# Fitting an antibody Fv to a bacterial tRNA methyltransferase

An asparagine at the start of a target helix marked this site, hydrogen-bonding to two backbone positions of a single antibody loop. The target was a bacterial tRNA (guanine-N(1)-)-methyltransferase C-terminal domain-containing protein. All structures were modeled, so every binding effect is a prediction rather than a measurement.

Target sequence: MQSDAVPLALDVALVHYPVVNKTGETIGAALTNLDLHDIARACRTFGVGRFYVVTPHHDQQGMIREILAHWRTGHGARANPDRSAALALVRICPDLDSLYAAVTAERGQRPTILATSARAGGKSWTFDRSKSAIAAGGPMLLLFGTAWGLAPEVLAGVDGVLPPIVGPDISYNHISVRSAVAIVLDRLLGIRS

Starting Fv: VH: QVQLVESGGGVVQPGGSLRLSCAASGFTFSDSDMHWVRQVPGKGLEWVAIIGDDNTDTYYADSVQGRFTISRDNSKKTLFLRMNSLRAEDTAVYYCAKASYVYQYFDYWGQGTLVTVSS VL: DIQMTQSPSTLSASVGDRVTITCRASQGVSSFLAWYQQKPGKAPKLLIYKASTLQSGVPSRFSGSGSGTEFTLTITSLQPEDFATYYCQQLLVGFTFGQGTKVEIK

Computed backbone of the complex, before any changes:
């Protein structure tokens, strides 16, 4: 493996607010500890630079910081080094403006921001275009929304929207956010044999 | 005044199927993660499954993965557990539980419904 | 996976006694621990979350302490309604319960 290789210029964000419920109302979604662990492991597997969690709730931020602190140092790090390595990617932001500022500071320039949505508008990006942009080395940030997805005002601000993930049974298109992250990362970064 | 009421329990043969329901009231159901927890009579609690705000963010205990499906209908404020390929060790009282928003502890529980798997 | 072990498994006590129940995690769980009370024939009820924070409506005779791997639930003056089974639960990775501690009338 590349020792201390420059991380991919690709970051992932899980956005808990603003997202929408089934009726289109703007809400904040809860974070489960299992999502945090599973998405972090997918990000680590595919060489993602950072995994950002966006939540405005101070108590949720505190909860995540306690989880990260446990695995970053001491007993947690020794007991499960693979979990520690995955969780080392995680950063917390209170809102999208803070997220974008943090990614820009880390990467040295504003990233290309892509989102997933079942309601892709006129900002469609193919997976092939997105792979080409990553290969060109410009920084990229992928946004994933919890609940029924990112709020419309978030989608209005992104540079592009990836196609929905569609299987052979087109009548069933309800993929969990952790699965969506893994599938999108595989489509963009996965090694095919 | 949060209420969770399970129904749908009963006696079923091994290999059979059953669908449990949990009717919720007194809170914003669509904002809460929901769980199923089971308890073999005279034994301890075993977590079974979680579902997030919609039908797509689900996790299962290893003992039920691939056999049970947790789902929800937010418009009817109802949580479901569809149980297939039932085994004797699935005999238990099944509780639904609501997670608190911030800390995810199970702050409210239903009264449970008994599932008995026997020939 | 994080395993939770409670002790004692069964405890006999009289009304007015001070009761202490312990819960040990196989790995540190920080303060991500809850305590539940279950009376015979009833559903569990949340007593304590975040290791030491009392849930609303729970009597002040209940208290929780500890962090990391060792946690304690204390009832300072046992009442008739406190005869029940008590469970700890870790929420750092998943949602694992201890096996329970039954508090019985002496």
């Amino acid at each position: 493996m590349q020792s201390d290789a420059v991380p991919l210029a690709l970051d992932v964000a899980l956005v808990h607010y603003p997202v929408v419920n089934k009726t289109g109302e703007t809400i904040g979604a809860a974070l489960t500890n299992l999502d945090l662990h599973d998405i972090a492991r997918a990000c680590r597997t595919f060489g993602v630079g950072r995994f950002y969690v966006v939540t405005p709730h101070h108590d949720q931020q505190g909860m995540i910081r306690e989880i990260l602190a446990h695995w970053r140092t001491g007993h947690g790090a020794r007991a499960n080094p693979d979990r520690s390595a995955a969780l080392a990617l995680v950063r917390i932001c209170p809102d999208l403006d803070s997220l974008y500022a943090a990614v820009t500071a880390e990467r040295g320039q504003r990233p290309t921001i892509l989102a997933t949505s079942a309601r892709a508008g006129g900002k469609s990006w193919t997976f092939d275009r997105s792979k080409s942009a990553i290969a060109a080395g410009g920084p990229m940030l992928l946004l994933f929304g919890t609940a029924w997805g990112l709020a419309p005002e978030v989608l209005a601000g992104v540079d592009g929207v990836l196609p929905p993930i569609v299987g052979p049974d087109i009548s069933y298109n309800h993929i969990s956010v952790r699965s969506a992250v893994a599938i999108v990362l595989d489509r963009l970064l996965g090694i095919r044999s | 005044q949060v209420q969770l009421v399970e129904s749908g329990g009963g006696v079923v043969q091994p290999g059979g199927s059953l669908r449990l329901s949990c009717a919720a009231s007194g809170f914003t159901f669509s904002d809460s993660d929901m769980h199923w927890v089971r308890q073999v009579p005279g034994k301890g609690l075993e977590w079974v499954a979680i579902i997030g705000d919609d039908n797509t963010d689900t996790y299962y205990a290893d003992s039920v993965q691939g056999r049970f499906t947790i789902s929800r209908d937010n418009s009817k404020k109802t949580l479901f557990l569809r149980m297939n390929s039932l085994r004797a060790e699935d005999t238990a009282v099944y509780y639904c539980a609501k997670a608190s928003y911030v800390y995810q502890y199970f702050d409210y529980w239903g009264q449970g419904t008994l599932v008995t798997v026997s020939s | 996976d994080i395993q939770m072990t409670q002790s004692p498994s069964t405890l006999s006590a009289s009304v007015g006694d001070r009761v202490t129940i312990t819960c040990r995690a196989s790995q540190g769980v920080s303060s991500f621990l809850a305590w539940y009370q279950q009376k015979p024939g009833k559903a569990p009820k949340l007593l304590i979350y975040k290791a030491s924070t009392l849930q609303s409506g729970v009597p002040s005779r209940f208290s929780g302490s500890g962090s990391g791997t060792e946690f304690t639930l204390t009832i300072t003056s046992l009442q008739p309604e406190d005869f029940a089974t008590y469970y700890c639960q870790q929420l750092l990775v998943g949602f694992t319960f201890g096996q329970g501690t039954k508090v019985e009338i002496k």

Binder residues are marked HC (heavy chain) or LC (light chain) and numbered sequentially along each chain. Unmarked residues belong to the target.

Initially, CDR-L3 lay against Asn33, His37 and Trp71, with CDR-L1 along the helix bearing Glu66 and His70. CDR-H2 met Asp35 and Arg178, while CDR-H3 reached Ala30 and His57.

## Design 1: glutamate in place of HC Gln104

The predicted consequence of this CDR-H3 replacement was preserved binding. Glutamine had grazed Leu31, and glutamate only brushed Leu31 and Thr32. Although HC Asp54 gained a hydrogen bond to the Ala147 backbone, the starting Fv remained the running best.

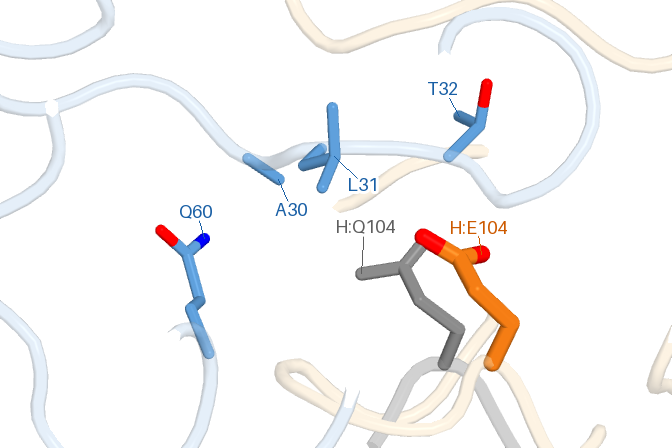
Glutamate (orange) in place of HC Gln104 (gray), with target Ala30, Leu31, Thr32 and Gln60 in blue. Dashes in these pictures mark polar contacts in a single prediction; the discussion ignores those that don't recur across predictions.

## Design 2: alanine in place of HC Tyr59

Engineered into the running best, alanine preserved modeled binding and was not kept. The CDR-H2 tyrosine had packed against Leu34, Asp35, Asp38 and Arg178, hydrogen-bonding to the first two. Alanine scarcely reached Leu34 and Arg178, so the contacts did not explain the tolerance.

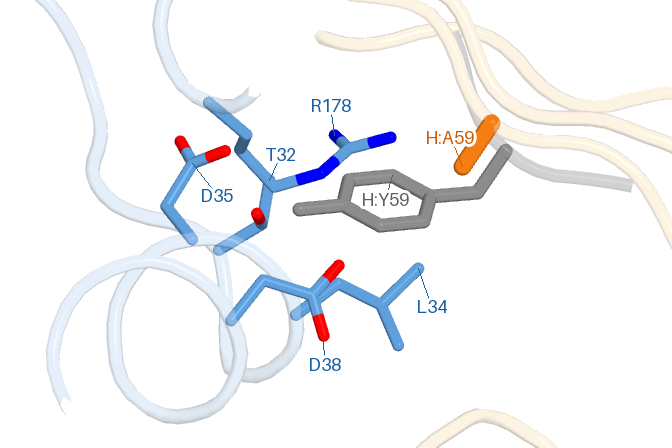
Alanine in place of HC Tyr59, with Leu34, Asp35, Asp38 and Arg178.

## Design 3: threonine in place of LC Leu91

With threonine here in CDR-L3, the Fv was expected to bind just as before. Both residues bonded to Asn33 through their backbone, which may explain why the side chain mattered little. HC Tyr59 gained a hydrogen bond to Asp38, but the running best stood.

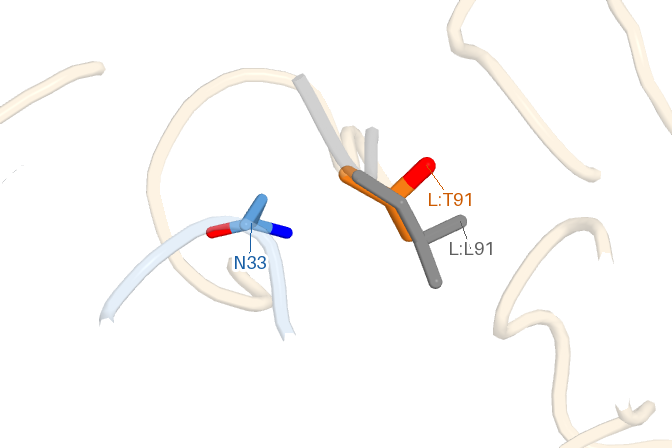
Threonine in place of LC Leu91, beside target Asn33.

## Design 4: valine in place of LC Leu92

The computed consequence was weakened binding, and valine was dropped. Leucine had made a backbone hydrogen bond to His37 and nestled against Ile67, His70 and Trp71. The variant could not be placed reliably; perhaps valine was too short for that largely hydrophobic patch.

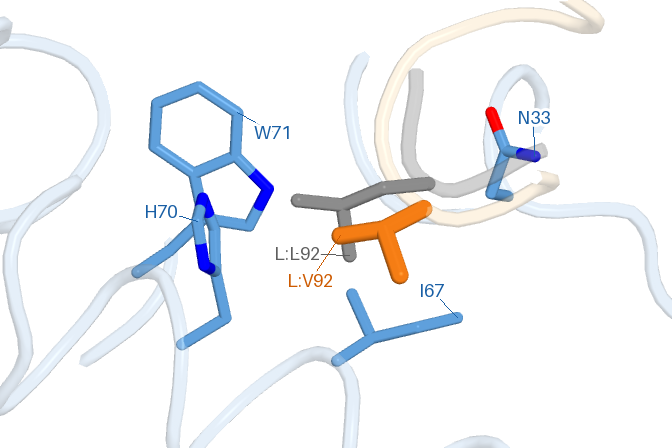
Valine in place of LC Leu92, with Ile67, His70 and Trp71.

## Design 5: aspartate in place of LC Ser31

Introduced into CDR-L1, aspartate greatly loosened predicted binding and was discarded. Serine had lightly touched Glu66. No dependable pose emerged for the variant, though repulsion between neighboring carboxylates was a plausible cause.

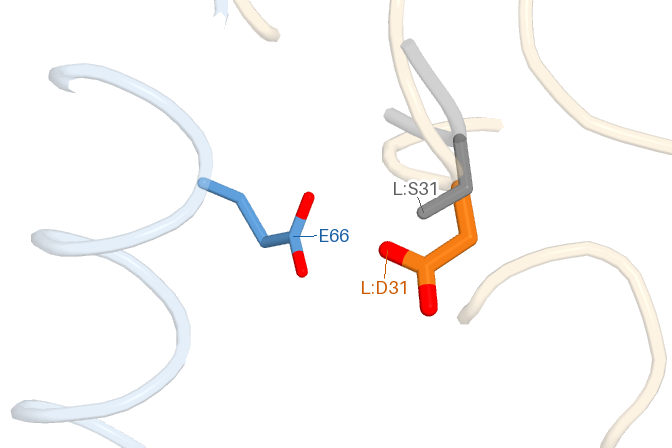
Aspartate in place of LC Ser31, beside Glu66.

## Design 6: threonine in place of LC Leu91, isoleucine in place of LC Leu92

With both replacements, the Fv was predicted to bind more avidly and became the running best. Their backbone bonds to Asn33 and His37 persisted, isoleucine still covered Ile67, His70 and Trp71, and HC Gln104 gained a hydrogen bond to the Asn33 backbone.

Unlike valine, isoleucine retained leucine's bulk, possibly in a better-fitting shape. Threonine alone had been neutral, so the gain probably came from isoleucine or from the pairing.

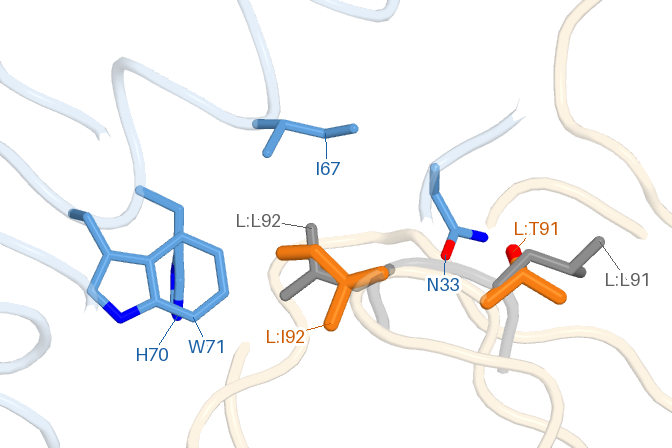
Threonine and isoleucine in place of LC Leu91 and LC Leu92, with target Asn33, Ile67, His70 and Trp71.

## Design 7: leucine in place of HC Tyr59

The modeled consequence was sharply weakened binding, and leucine was not retained. Tyrosine's packing and hydrogen bonds around Leu34 and Asp35 gave way to an uncertain pose. Since alanine had been tolerated, losing tyrosine seemed an insufficient explanation; a branched, nonpolar side chain may have fitted this charged patch poorly.

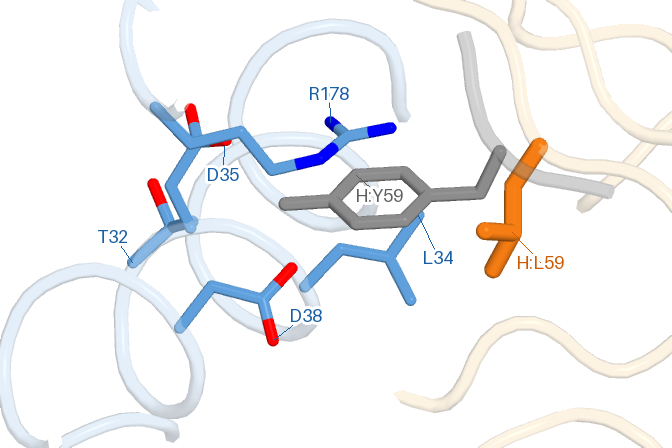
Leucine in place of HC Tyr59, with Leu34, Asp35, Asp38 and Arg178.

## Design 8: glutamate in place of HC Asp53, proline in place of LC Lys50

Built into the running best, this pair loosened computed binding and was set aside. In CDR-H2, glutamate kept aspartate's contact with Ala29, lost Ala147 and bonded to the Ala30 backbone. In CDR-L2, proline gave up lysine's salt bridge to Glu66 and found no lasting contact. HC Thr56 also left Ile175. Neither replacement could be blamed individually.

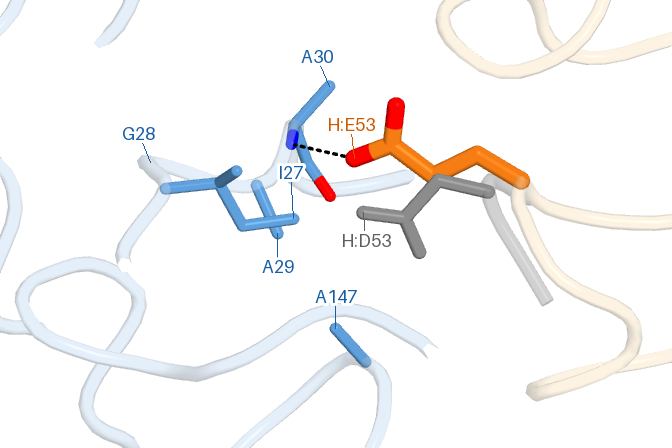
Glutamate in place of HC Asp53, with Ala29, Ala30 and Ala147.

## Design 9: glutamate in place of LC Lys50

With this charge reversal, the Fv was expected to bind far less avidly, so lysine stayed. The variant had no trustworthy pose. Attraction to Glu66 had probably turned into repulsion.

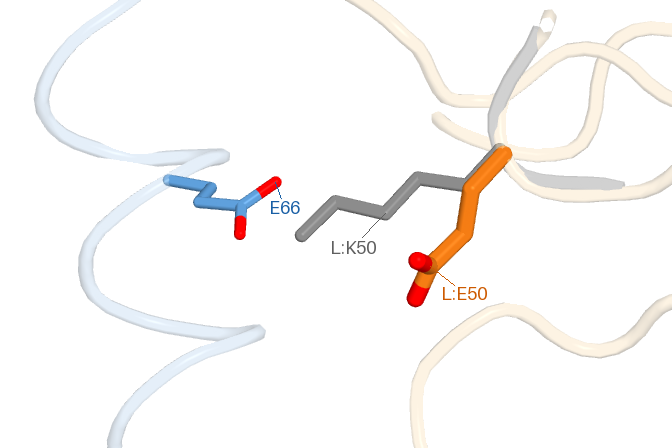
Glutamate in place of LC Lys50, overlaid on the earlier pose beside Glu66.

## Design 10: tyrosine in place of LC Gly28

Weakened binding was the predicted consequence, and glycine remained in CDR-L1. Tyrosine leaned on His70 and His75 but lost glycine's backbone hydrogen bond to His70. Packing also vanished between LC Ile92 and His70, LC Val93 and Trp71, and HC Asp53 and Ala147, suggesting that the ring shifted the wider interface.

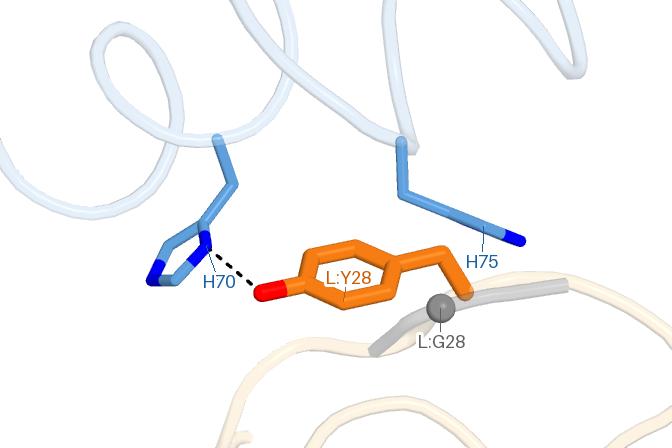
Tyrosine in place of LC Gly28, with His70 and His75.

## Design 11: asparagine in place of HC Asp33

Engineered into CDR-H1, asparagine tightened modeled binding and was carried forward. Aspartate had skimmed Ala30, Leu31 and Thr32; asparagine skimmed only Ala30 and Thr32. HC Asp31 settled against Ile27 and HC Ile50 against Thr32, while HC Tyr101 lost its hydrogen bond to His57. A neutral amide may have been easier to bury against this uncharged loop.

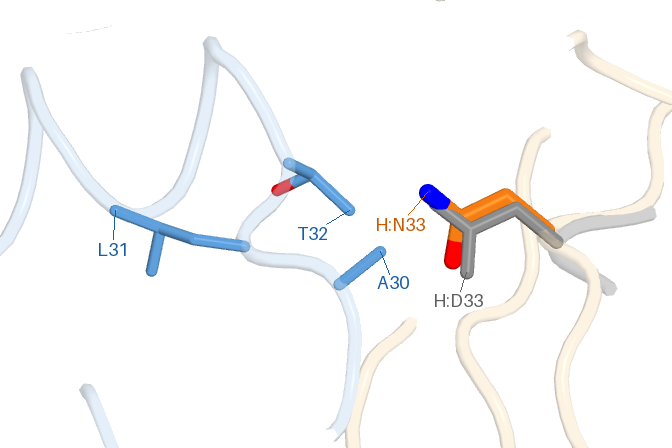
Asparagine in place of HC Asp33, with Ala30, Leu31 and Thr32.

## Design 12: serine in place of LC Gly94

With serine in CDR-L3, the Fv was predicted to bind less avidly, so glycine was kept. Its backbone bond to target Asn33 had given way to a glancing contact with Leu34, and HC Gln104 lost a bond to the Leu31 backbone. The loop may have needed a conformation that glycine adopts most easily.

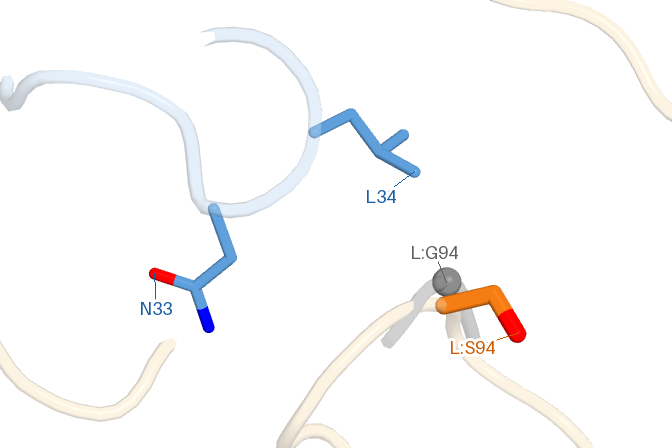
Serine in place of LC Gly94, with target Asn33 and Leu34.

## Design 13: tyrosine in place of HC Asp57

The computed consequence was much weaker binding, and tyrosine was rejected. The CDR-H2 aspartate had sat near the like-charged Asp35, yet replacing it left no convincing pose. The ring may have been too bulky, or the acid may still have complemented Arg178, its salt-bridge partner in the starting Fv.

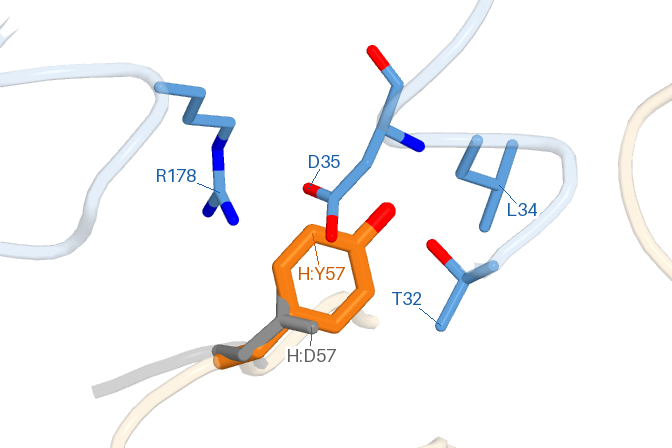
Tyrosine in place of HC Asp57, overlaid on the earlier pose with Leu34, Asp35 and Arg178.

## Design 14: aspartate in place of LC Gly28

Placed in the running best, aspartate loosened predicted binding and was dropped. It kept the backbone bond to His70 and added packing against His70 and His75, but HC Tyr103 lost its packing against Glu66. Two very different side chains had now fared worse than glycine, suggesting limited room.

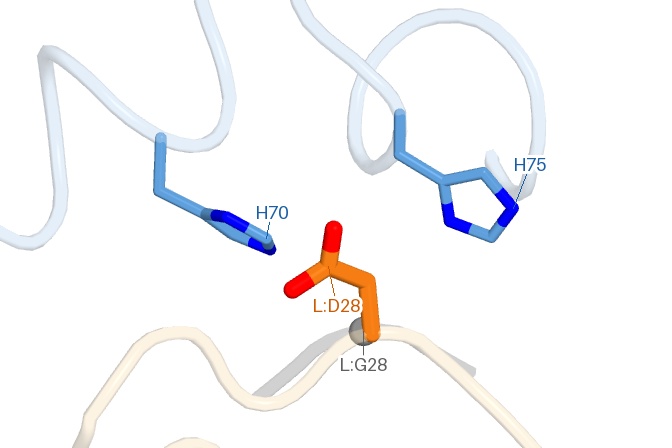
Aspartate in place of LC Gly28, with His70 and His75.

## Design 15: phenylalanine in place of LC Ser31

With phenylalanine, the Fv was expected to bind less avidly, and serine stayed. Neither residue touched the target consistently. HC Asn33 and HC Tyr101 gained hydrogen bonds and HC Gln104 met Met63, while the packing gained in design 11 disappeared. These scattered changes offered no clear explanation.

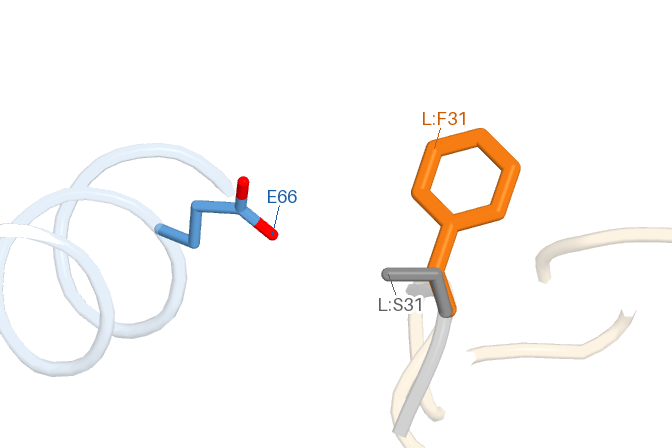
Phenylalanine in place of LC Ser31, near Glu66.

## Design 16: leucine in place of HC Tyr59

The predicted consequence, now alongside HC Asn33, was again greatly weakened binding. Tyrosine had hydrogen-bonded to Leu34, Asp35 and Asp38, whereas the leucine variant could not be positioned with confidence and was discarded. The repetition suggested a local mismatch.

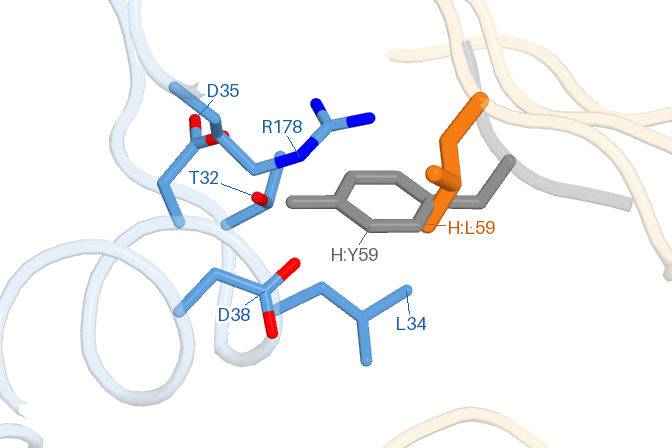
Leucine in place of HC Tyr59, with Thr32, Leu34, Asp35, Asp38 and Arg178.

## Design 17: glutamate in place of HC Gln104

Engineered into the running best, glutamate tightened computed binding and was kept. Glutamine had bonded to the backbones of target Leu31 and Asn33. Glutamate retained the latter bond, packed against Thr32 and hydrogen-bonded to the side chains of target Thr32 and Asn33.

HC Asn33 and HC Asp53 gained bonds to the Leu31 and Ala30 backbones, and HC Asp54 met Trp148, although HC Asp31 and HC Tyr103 lost some packing. The same replacement had been neutral in design 1. Removing the acid at HC position 33 may have made another acid welcome at this loop, though CDR-L3 had changed too.

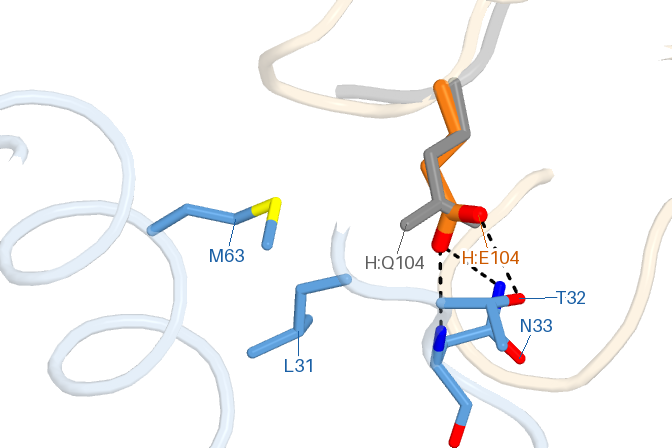
Glutamate in place of HC Gln104, with target Leu31, Thr32, Asn33 and Met63.

## The resulting Fv and the target's preferences

Design 17 was the overall best, with a confidently modeled interface and far better predicted binding than the start. It carried HC Asn33, HC Glu104, LC Thr91 and LC Ile92.

Final Fv: VH: QVQLVESGGGVVQPGGSLRLSCAASGFTFSDSNMHWVRQVPGKGLEWVAIIGDDNTDTYYADSVQGRFTISRDNSKKTLFLRMNSLRAEDTAVYYCAKASYVYEYFDYWGQGTLVTVSS VL: DIQMTQSPSTLSASVGDRVTITCRASQGVSSFLAWYQQKPGKAPKLLIYKASTLQSGVPSRFSGSGSGTEFTLTITSLQPEDFATYYCQQTIVGFTFGQGTKVEIK

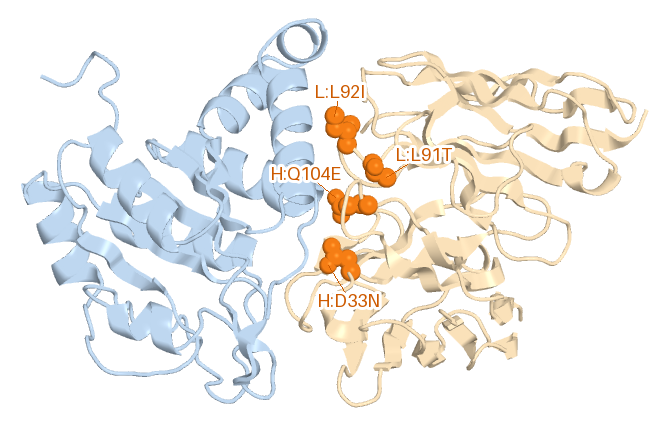
The final complex, with the target pale blue, the binder pale orange and the replaced side chains as orange spheres.

The predictions favored hydrogen-bonding partners along target Ala30 to Asn33: a neutral amide at HC 33, glutamate at HC 104 in that setting, and the backbones of LC Thr91 and LC Gly94. Near His70 and Trp71, they favored a leucine-sized hydrophobic residue at LC 92, best as isoleucine paired with LC Thr91. LC Phe32 and HC Tyr103 supplied aromatic packing around Met63, though neither was varied. Facing Asp35 and Arg178, the models preferred aspartate to tyrosine at HC 57, and accepted tyrosine or, in the starting Fv, alanine at HC 59.

They disfavored acids near Glu66, where LC Ser31 and LC Lys50 fared best. They also argued against replacing the glycines at LC 28 and LC 94, phenylalanine at LC 31, valine at LC 92 and leucine at HC 59.